Our target is an OB-fold domain from an alphaproteobacterial protein, possibly one part of a longer chain. Its sequence is: MTWHPASCGGIVHTTTTVRRKPERGGDYNVCMVELAEGVRMMSRVDEISPAEVTIGLPVTAFVGEIDGVPAVLCKPVEG

The site lies mostly on beta strands, with some surrounding loops. We begin with a helical minibinder of 90 residues: GPALARFLLLAYASPEGQELAMQFFAFLQRQLSEDPDSSGSSREFRREAGRLFRRFEPHIRRALREEGADPEEVEIVLHNFRREFALLLN

Predicted structure:
């Protein structure tokens, strides 16, 4: 395996906004990211407004948690 | 990251894992385009994710074993992989 968790870089390949009523938490982003190895995966980009997630946005993947369950998440990199 | 994180990413890296994600993402985009207020469609999204996961699971399992995961690791990864899809849509 050539991937390192702390340095798994990629870009947003495609993106969509899932509309959700405010009382359920509001709109959120779901995207496909392409990692540096050419792997495409479904994820979401945290630490950014869903509307600001665009194709080509540089991100880094990391393993976080959602409700105590491990999940692969993304966040923007300095760019 | 932990070994679980590595195997989760390997599940996505398999050709079958990528195809599953691509087919589900296309379904998601189509459904949201047709019914933006889709509270009923949340159940349909989960049903379709389940259908696709069952179709691709044997192939993802094979890919994980090729990368050295033992049977217990495979089951943990597949369980979390399915939950990850469900959590991303919530």
């Amino acid at each position: 395996m050539t991937w390192h968790p702390a340095s798994c870089g990629g870009i947003v390949h495609t993106t969509t906004t899932v509309r959700r009523k405010p009382e359920r938490g509001g709109d959120y982003n779901v995207c496909m990211v392409e990692l540096a190895e050419g792997v495409r995966m479904m994820s979401r980009v945290d630490e950014i407004s869903p509307a600001e997630v665009t194709i080509g946005l540089p991100v880094t993947a990391f393993v976080g948690e959602i409700d105590g369950v491990p999940a692969v998440l993304c966040k923007p990199v300095e760019g | 990251g932990p070994a679980l994180a590595r195997f989760l990413l390997l599940a996505y890296a398999s050709p079958e894992g990528q195809e599953l994600a691509m087919q589900f993402f296309a379904f998601l985009q189509r459904q949201l385009s047709e019914d933006p207020d889709s509270s009923g469609s949340s159940r349909e999204f989960r049903r379709e994710a389940g259908r696709l996961f069952r179709r691709f699971e044997p192939h993802i399992r094979r890919a994980l074993r090729e990368e050295g995961a033992d049977p217990e690791e495979v089951e943990i990864v597949l369980h979390n992989f399915r939950r990850e899809f469900a959590l991303l849509l919530n």

The binder's first helix lies by target W3 and V63, its second crosses target T14 to V18 and M32, and its fourth reaches target M42, R44 and I66 to V72. Every structure and outcome here comes from computer prediction, with nothing measured at the bench. We compare each variant with the best design so far, the incumbent.

Take A21S with A86R. Binder A21 touches target M32, while A86 has no lasting contact. Computed binding goes up, and we keep both. Serine reaches target M41 and M42 as well, whereas arginine stays clear, so the small hydroxyl side chain is the likelier contributor.

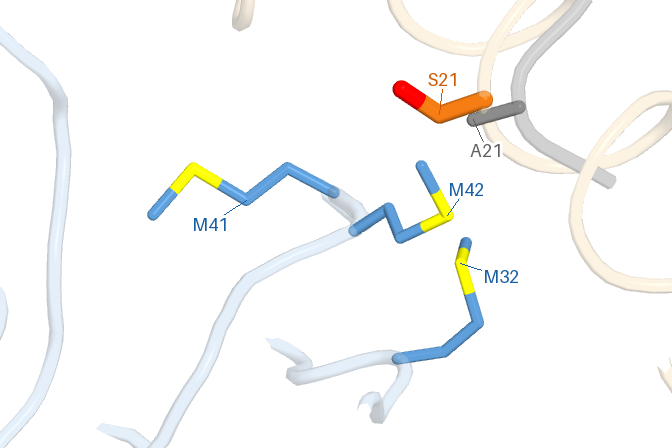
A21S beside target M32, M41 and M42, with the old side chain gray, the new one orange and the target blue. Only one of the repeated predictions is pictured each time, with dashes for its possible hydrogen bonds; the text goes by what most predictions agree on, which may be fewer bonds.

Now L28H and L88D. Binder L28 rests against target T16, V18 and V30, and L88 against target M42 and R44. The predicted loss is large, with no reliable docking. Polar groups probably suit these greasy contacts poorly.

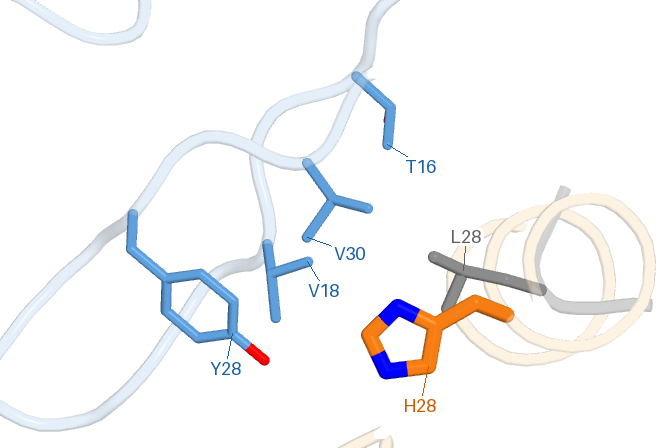
L28H near target T16, V18, Y28 and V30.

Next comes Q18Y with N80I. Binder Q18 touches target V39 and hydrogen-bonds to the backbone of R40; N80 meets target V69. This is expected to be a much weaker binder, and its placement is uncertain. A rigid ring may be unable to reproduce glutamine's bond.

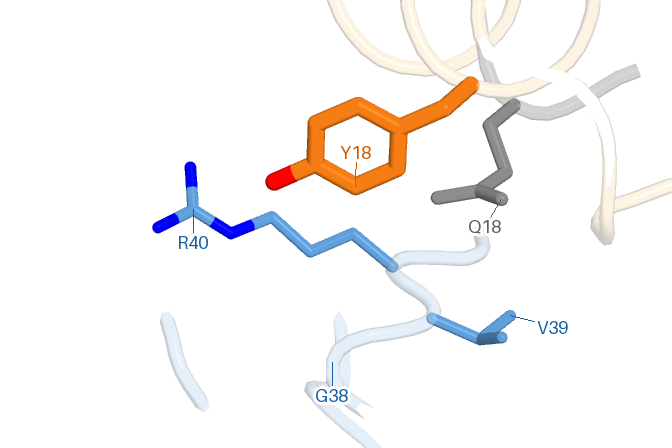
Q18Y overlaid on the incumbent's pose, near target G38, V39 and R40.

Consider L9W, F25V and N90Y. Binder L9 contacts target W3, P5, V63 and V72. F25 spans target T14 to T16, V30 to M32, and M42, while N90 makes a backbone bond to target Y28. Computed binding falls steeply, leaving no dependable pose. Valine probably covers too little of that broad patch, though the other replacements may contribute.

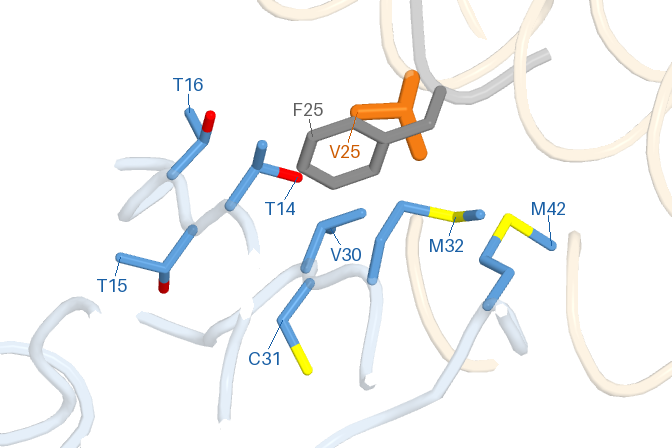
F25V among target T14 to T16, V30 to M32, and M42.

We try L28I with E34V. Binder L28 sits on target T16, V18 and V30; E34 makes no regular contact. The pair is expected to help and enters the incumbent. Isoleucine meets target M42 instead, perhaps because its branched shape fits that methionine, though we cannot separate its effect from valine's.

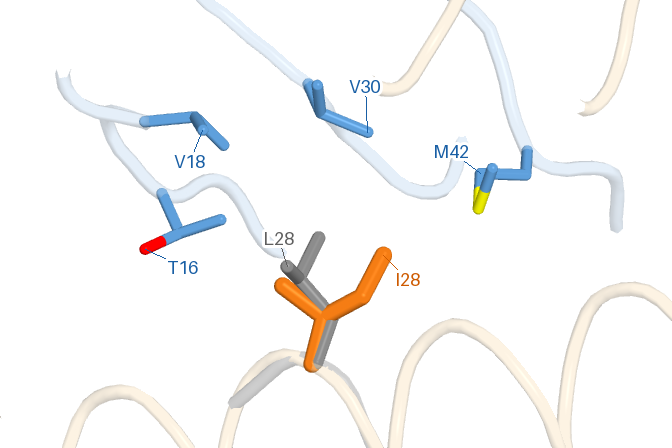
L28I with target T16, V18, V30 and M42.

In Q18W with L32N, we replace the binder glutamine bonded to target R40 and a leucine touching target T16. The result is a large predicted loss and no trustworthy complex. Tryptophan may disrupt the bond, and asparagine offers the threonine less nonpolar surface.

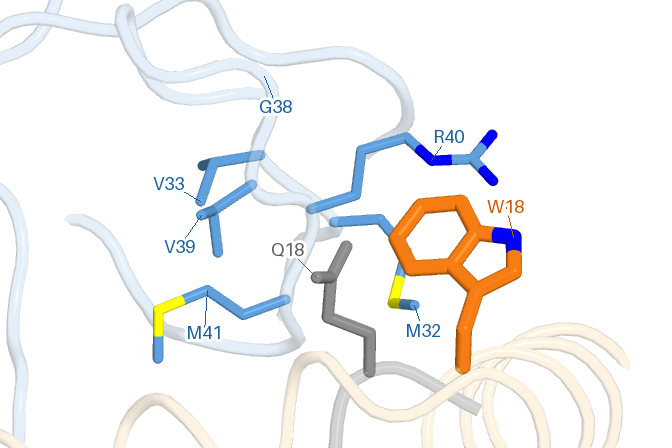
Q18W near target M32 and G38 to M41.

What about A13S and R83E? Binder A13 lies against target W3 and V39, and R83 against target V69. Computed binding goes down. Serine loses W3, glutamate only grazes V69, and binder L9 leaves target P5. Slightly looser nonpolar packing may be responsible.

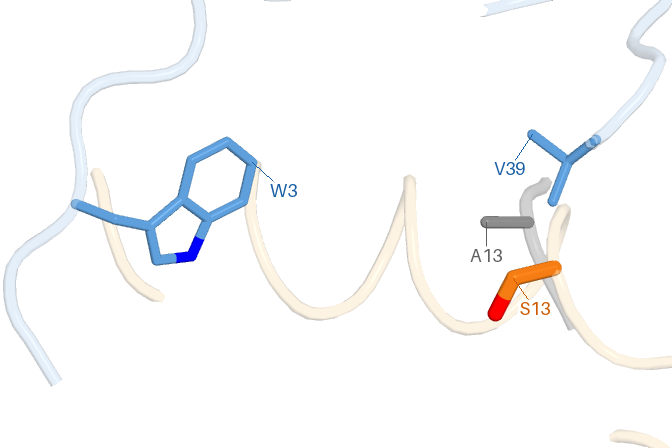
A13S beside target W3 and V39.

F25R with L88V changes the binder's wide-reaching phenylalanine and the leucine against target M42, R44 and I66. This is expected to hurt badly, and the binder finds no convincing position. Plausibly, arginine brings charge onto a largely nonpolar patch while valine shortens the reach toward M42.

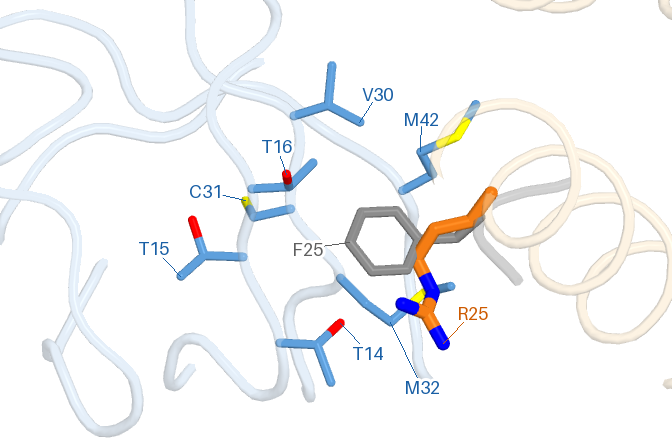
F25R facing target T14 to T16, V30 to M32, and M42.

Now take R6I, N80D and L88A. Binder R6 brushes target P5, N80 brushes target V69 and P70, and L88 has the contacts we just saw. Computed binding drops sharply, and the docking is unresolved. Trimming leucine to a methyl group likely leaves a gap, though three replacements share the outcome.

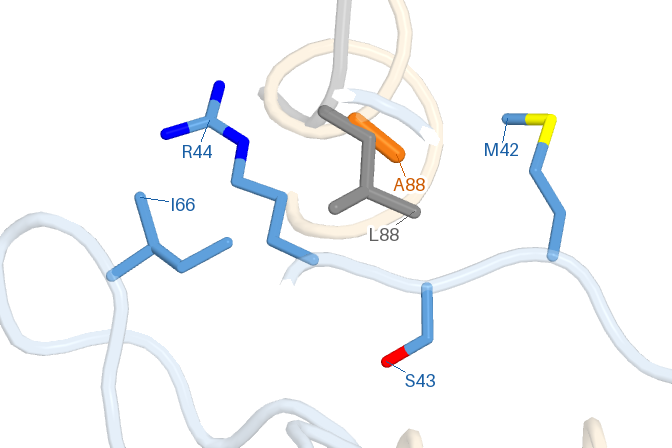
L88A overlaid on the incumbent's pose, by target M42, S43, R44 and I66.

Then there is L8F with N80D. Binder L8 lies along target P70, A71 and V72, with N80 at the edge of that stretch. We get a large predicted loss, without a credible pose. The ring may crowd the site, or aspartate's charge may suit these nonpolar neighbors poorly.

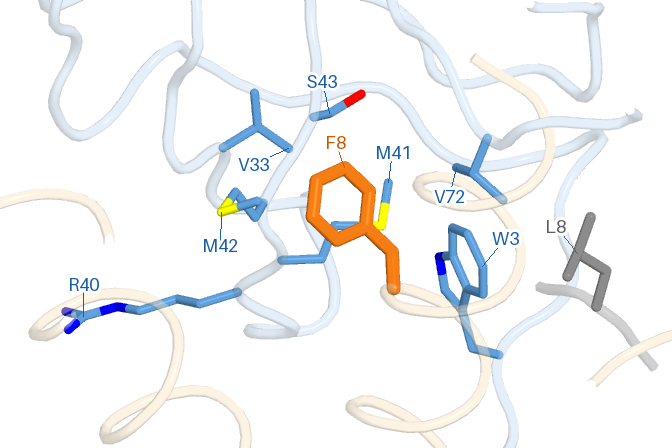
L8F overlaid on the incumbent's pose, near target W3, M41, M42 and V72.

Our next variant combines L9A, Q29K and F85M. Binder L9 touches target W3, P5, V63 and V72, Q29 skims target T14, and F85 meets target M42. It is expected to be a weaker binder. Lysine bonds to T14 and touches T16, but alanine retains only W3. Methionine leaves M42, and binder S21 loses a bond to that residue's backbone. Those losses apparently outweigh the additions.

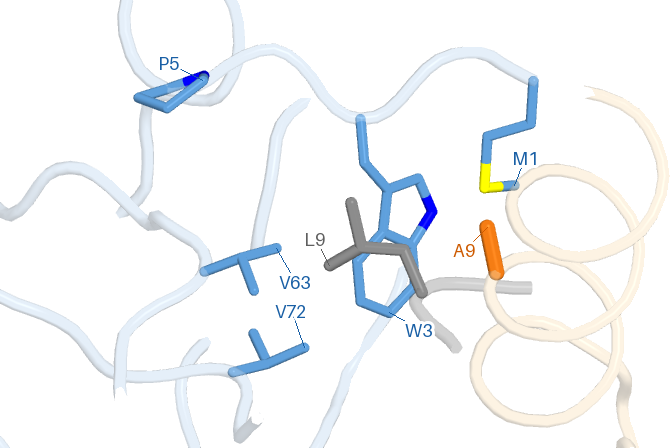
L9A with target M1, W3, P5, V63 and V72.

Turn to R83A and E84N. Binder R83 contacts target V69; E84 touches target A71 and bonds to the backbone of V72. Computed binding rises, and both are carried forward. Alanine hardly reaches V69, but asparagine keeps A71 and bonds to the backbone of target P70, which binder N80 now touches more firmly. A short, neutral amide may suit this edge.

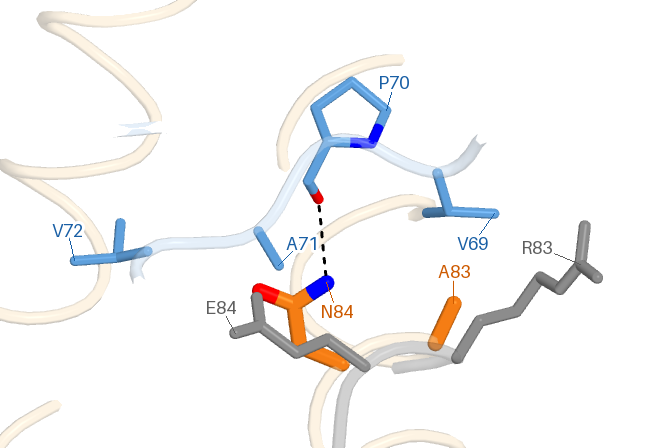
E84N and R83A along target V69, P70, A71 and V72.

Here are Q18N and L88F. Binder Q18 holds target V39 and R40, and L88 nestles among target M42, S43, R44 and I66. Together they bring a large predicted loss. Asparagine preserves the backbone bond, and phenylalanine even adds target L73. However, binder S21 loses its bond to target M42, I28 loses M42 too, and N80 leaves target V69. The larger ring may be displacing its neighbors.

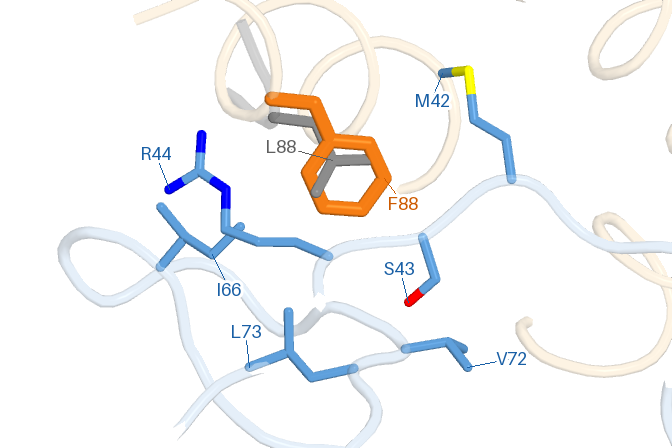
L88F among target M42, S43, R44, I66, V72 and L73.

With A13Y and L87I, we change a binder alanine touching target V39 and a leucine touching target I66 and V69. These are expected to hurt. Yet tyrosine adds target W3 and L35, and isoleucine keeps its partners while gaining a backbone bond to target R44. The contacts do not explain this one.

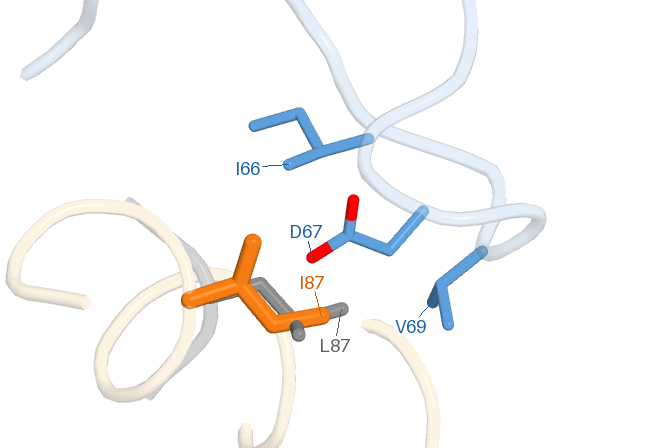
L87I near target I66, D67 and V69.

Next we pair A5R with L32V. Binder A5 meets target V63, and L32 meets target T16. Computed binding goes far down. Arginine abandons V63, valine only skims target T16 to V18, and binder L8 loses target P70 and A71. A long, charged side chain may unsettle the first helix.

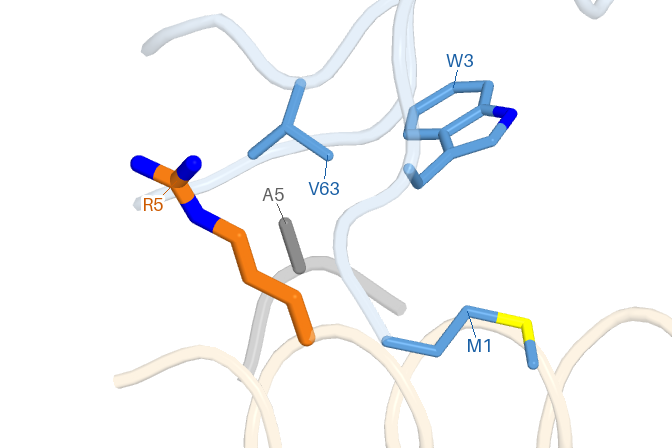
A5R near target M1, W3 and V63.

Consider G1W and L9M. Binder G1 has no persistent partner, and L9 now touches target W3 and V72. This is a predicted loss. Tryptophan finds no partner either, while methionine keeps both contacts and adds target V63, so the cause is unclear.

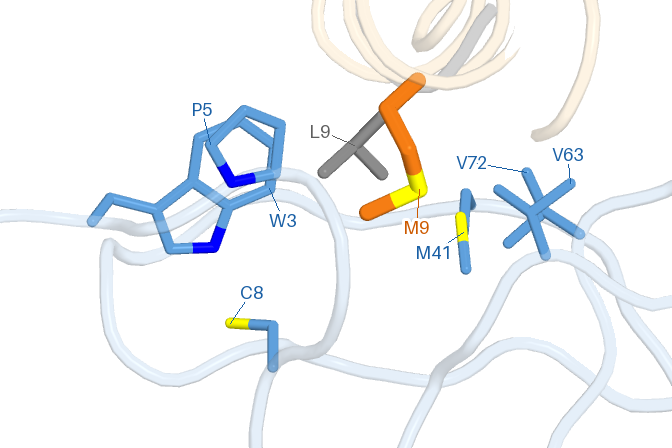
L9M with target W3, P5, M41, V63 and V72.

L9R with S38A changes that same binder leucine, plus a loop serine that grazes target V18 and R19. Computed binding stays about level, and the incumbent remains. Arginine just brushes target W3, and alanine target V18. Leucine's contacts here may therefore be dispensable, which cautions us against blaming position 9 for earlier losses.

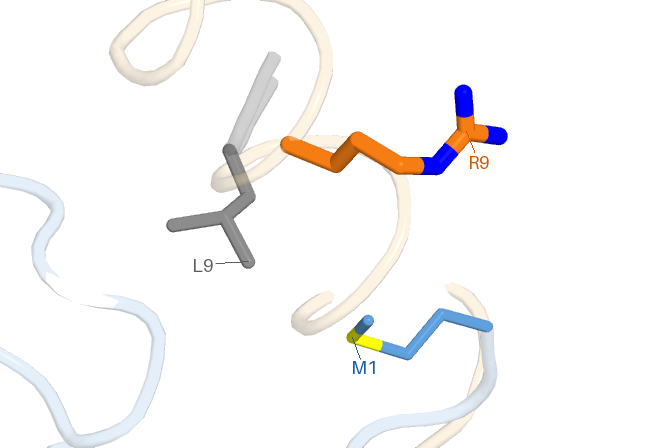
L9R near target M1, with the incumbent overlaid on the variant's pose.

Now F25A and L32Y. Binder F25 covers the patch around target V30 and M32, and L32 touches target T16. We expect a far weaker binder, with no secure placement. Removing the ring probably empties that patch, and a tyrosine further along seems unable to compensate.

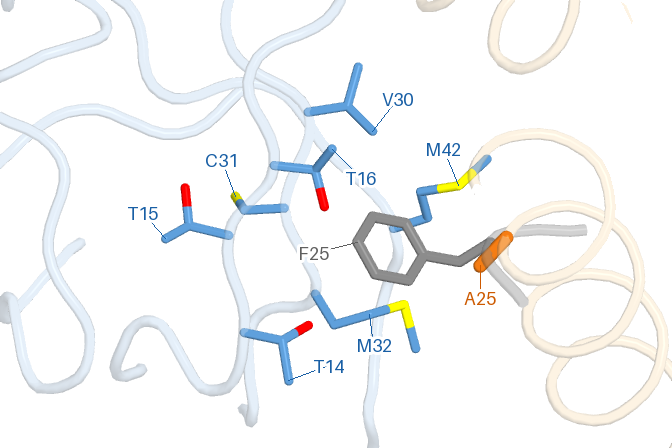
F25A opposite target T14 to T16, V30 to M32, and M42.

Take A5L, Y12L and N80V. Binder A5 touches target V63, Y12 target M41 and V72, and N80 target V69 and P70. The combination is a predicted gain and becomes the incumbent. L5 keeps V63, while L12 and V80 contact their partners only lightly. Aliphatic side chains may suit these nonpolar surroundings, but the contacts offer no clear explanation.

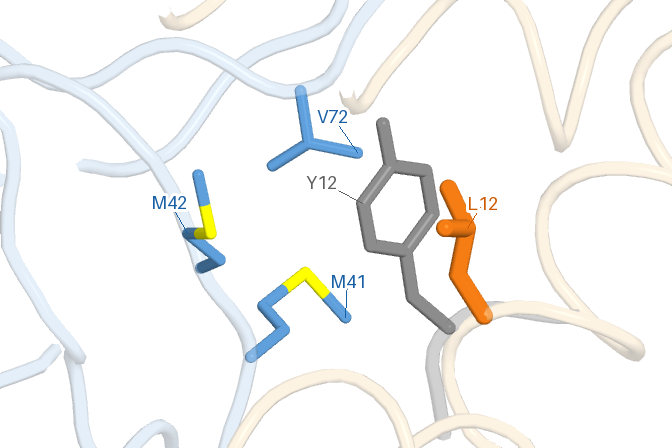
Y12L beside target M41, M42 and V72.

That is our best design overall, confidently modelled and expected to bind far more strongly than the starting one. It carries A5L, Y12L, A21S, L28I, E34V, N80V, R83A, E84N and A86R: GPALLRFLLLALASPEGQELSMQFFAFIQRQLSVDPDSSGSSREFRREAGRLFRRFEPHIRRALREEGADPEEVEIVLHVFRANFRLLLN

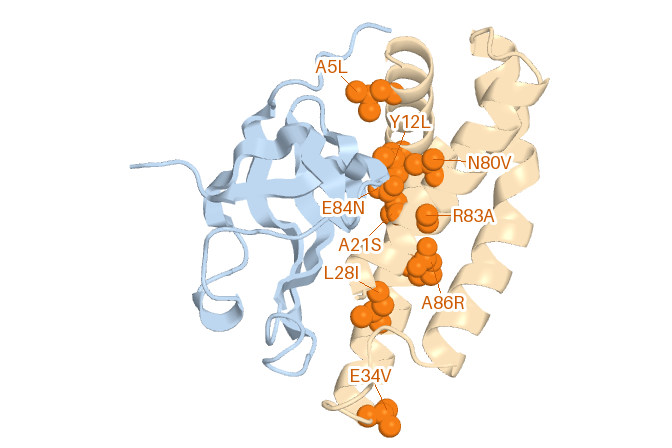
The final complex, target pale blue and binder pale orange, with side chains changed from the start as orange spheres.

So what does this target want? Because replacements came in groups, single-position lessons remain inferences. The predictions favor a hydrophobic center: binder F25 spread across the strands, with F24, I28, F85 and L88 around target M42. Leucines at binder positions 5, 8, 32 and 87 cover target V63, P70, T16 and I66, respectively. They also favor neutral amides that bond to exposed backbone, binder Q18 to target R40 and N84 to target P70, and small side chains at binder positions 13 and 21.

Every variant altering binder F25, L88, Q18 or L32 brought a large predicted loss. The predictions argue against shrinking or charging the center, and against adding bulk merely to gain contacts: what they favor is a side chain that fits while leaving its neighbors in place.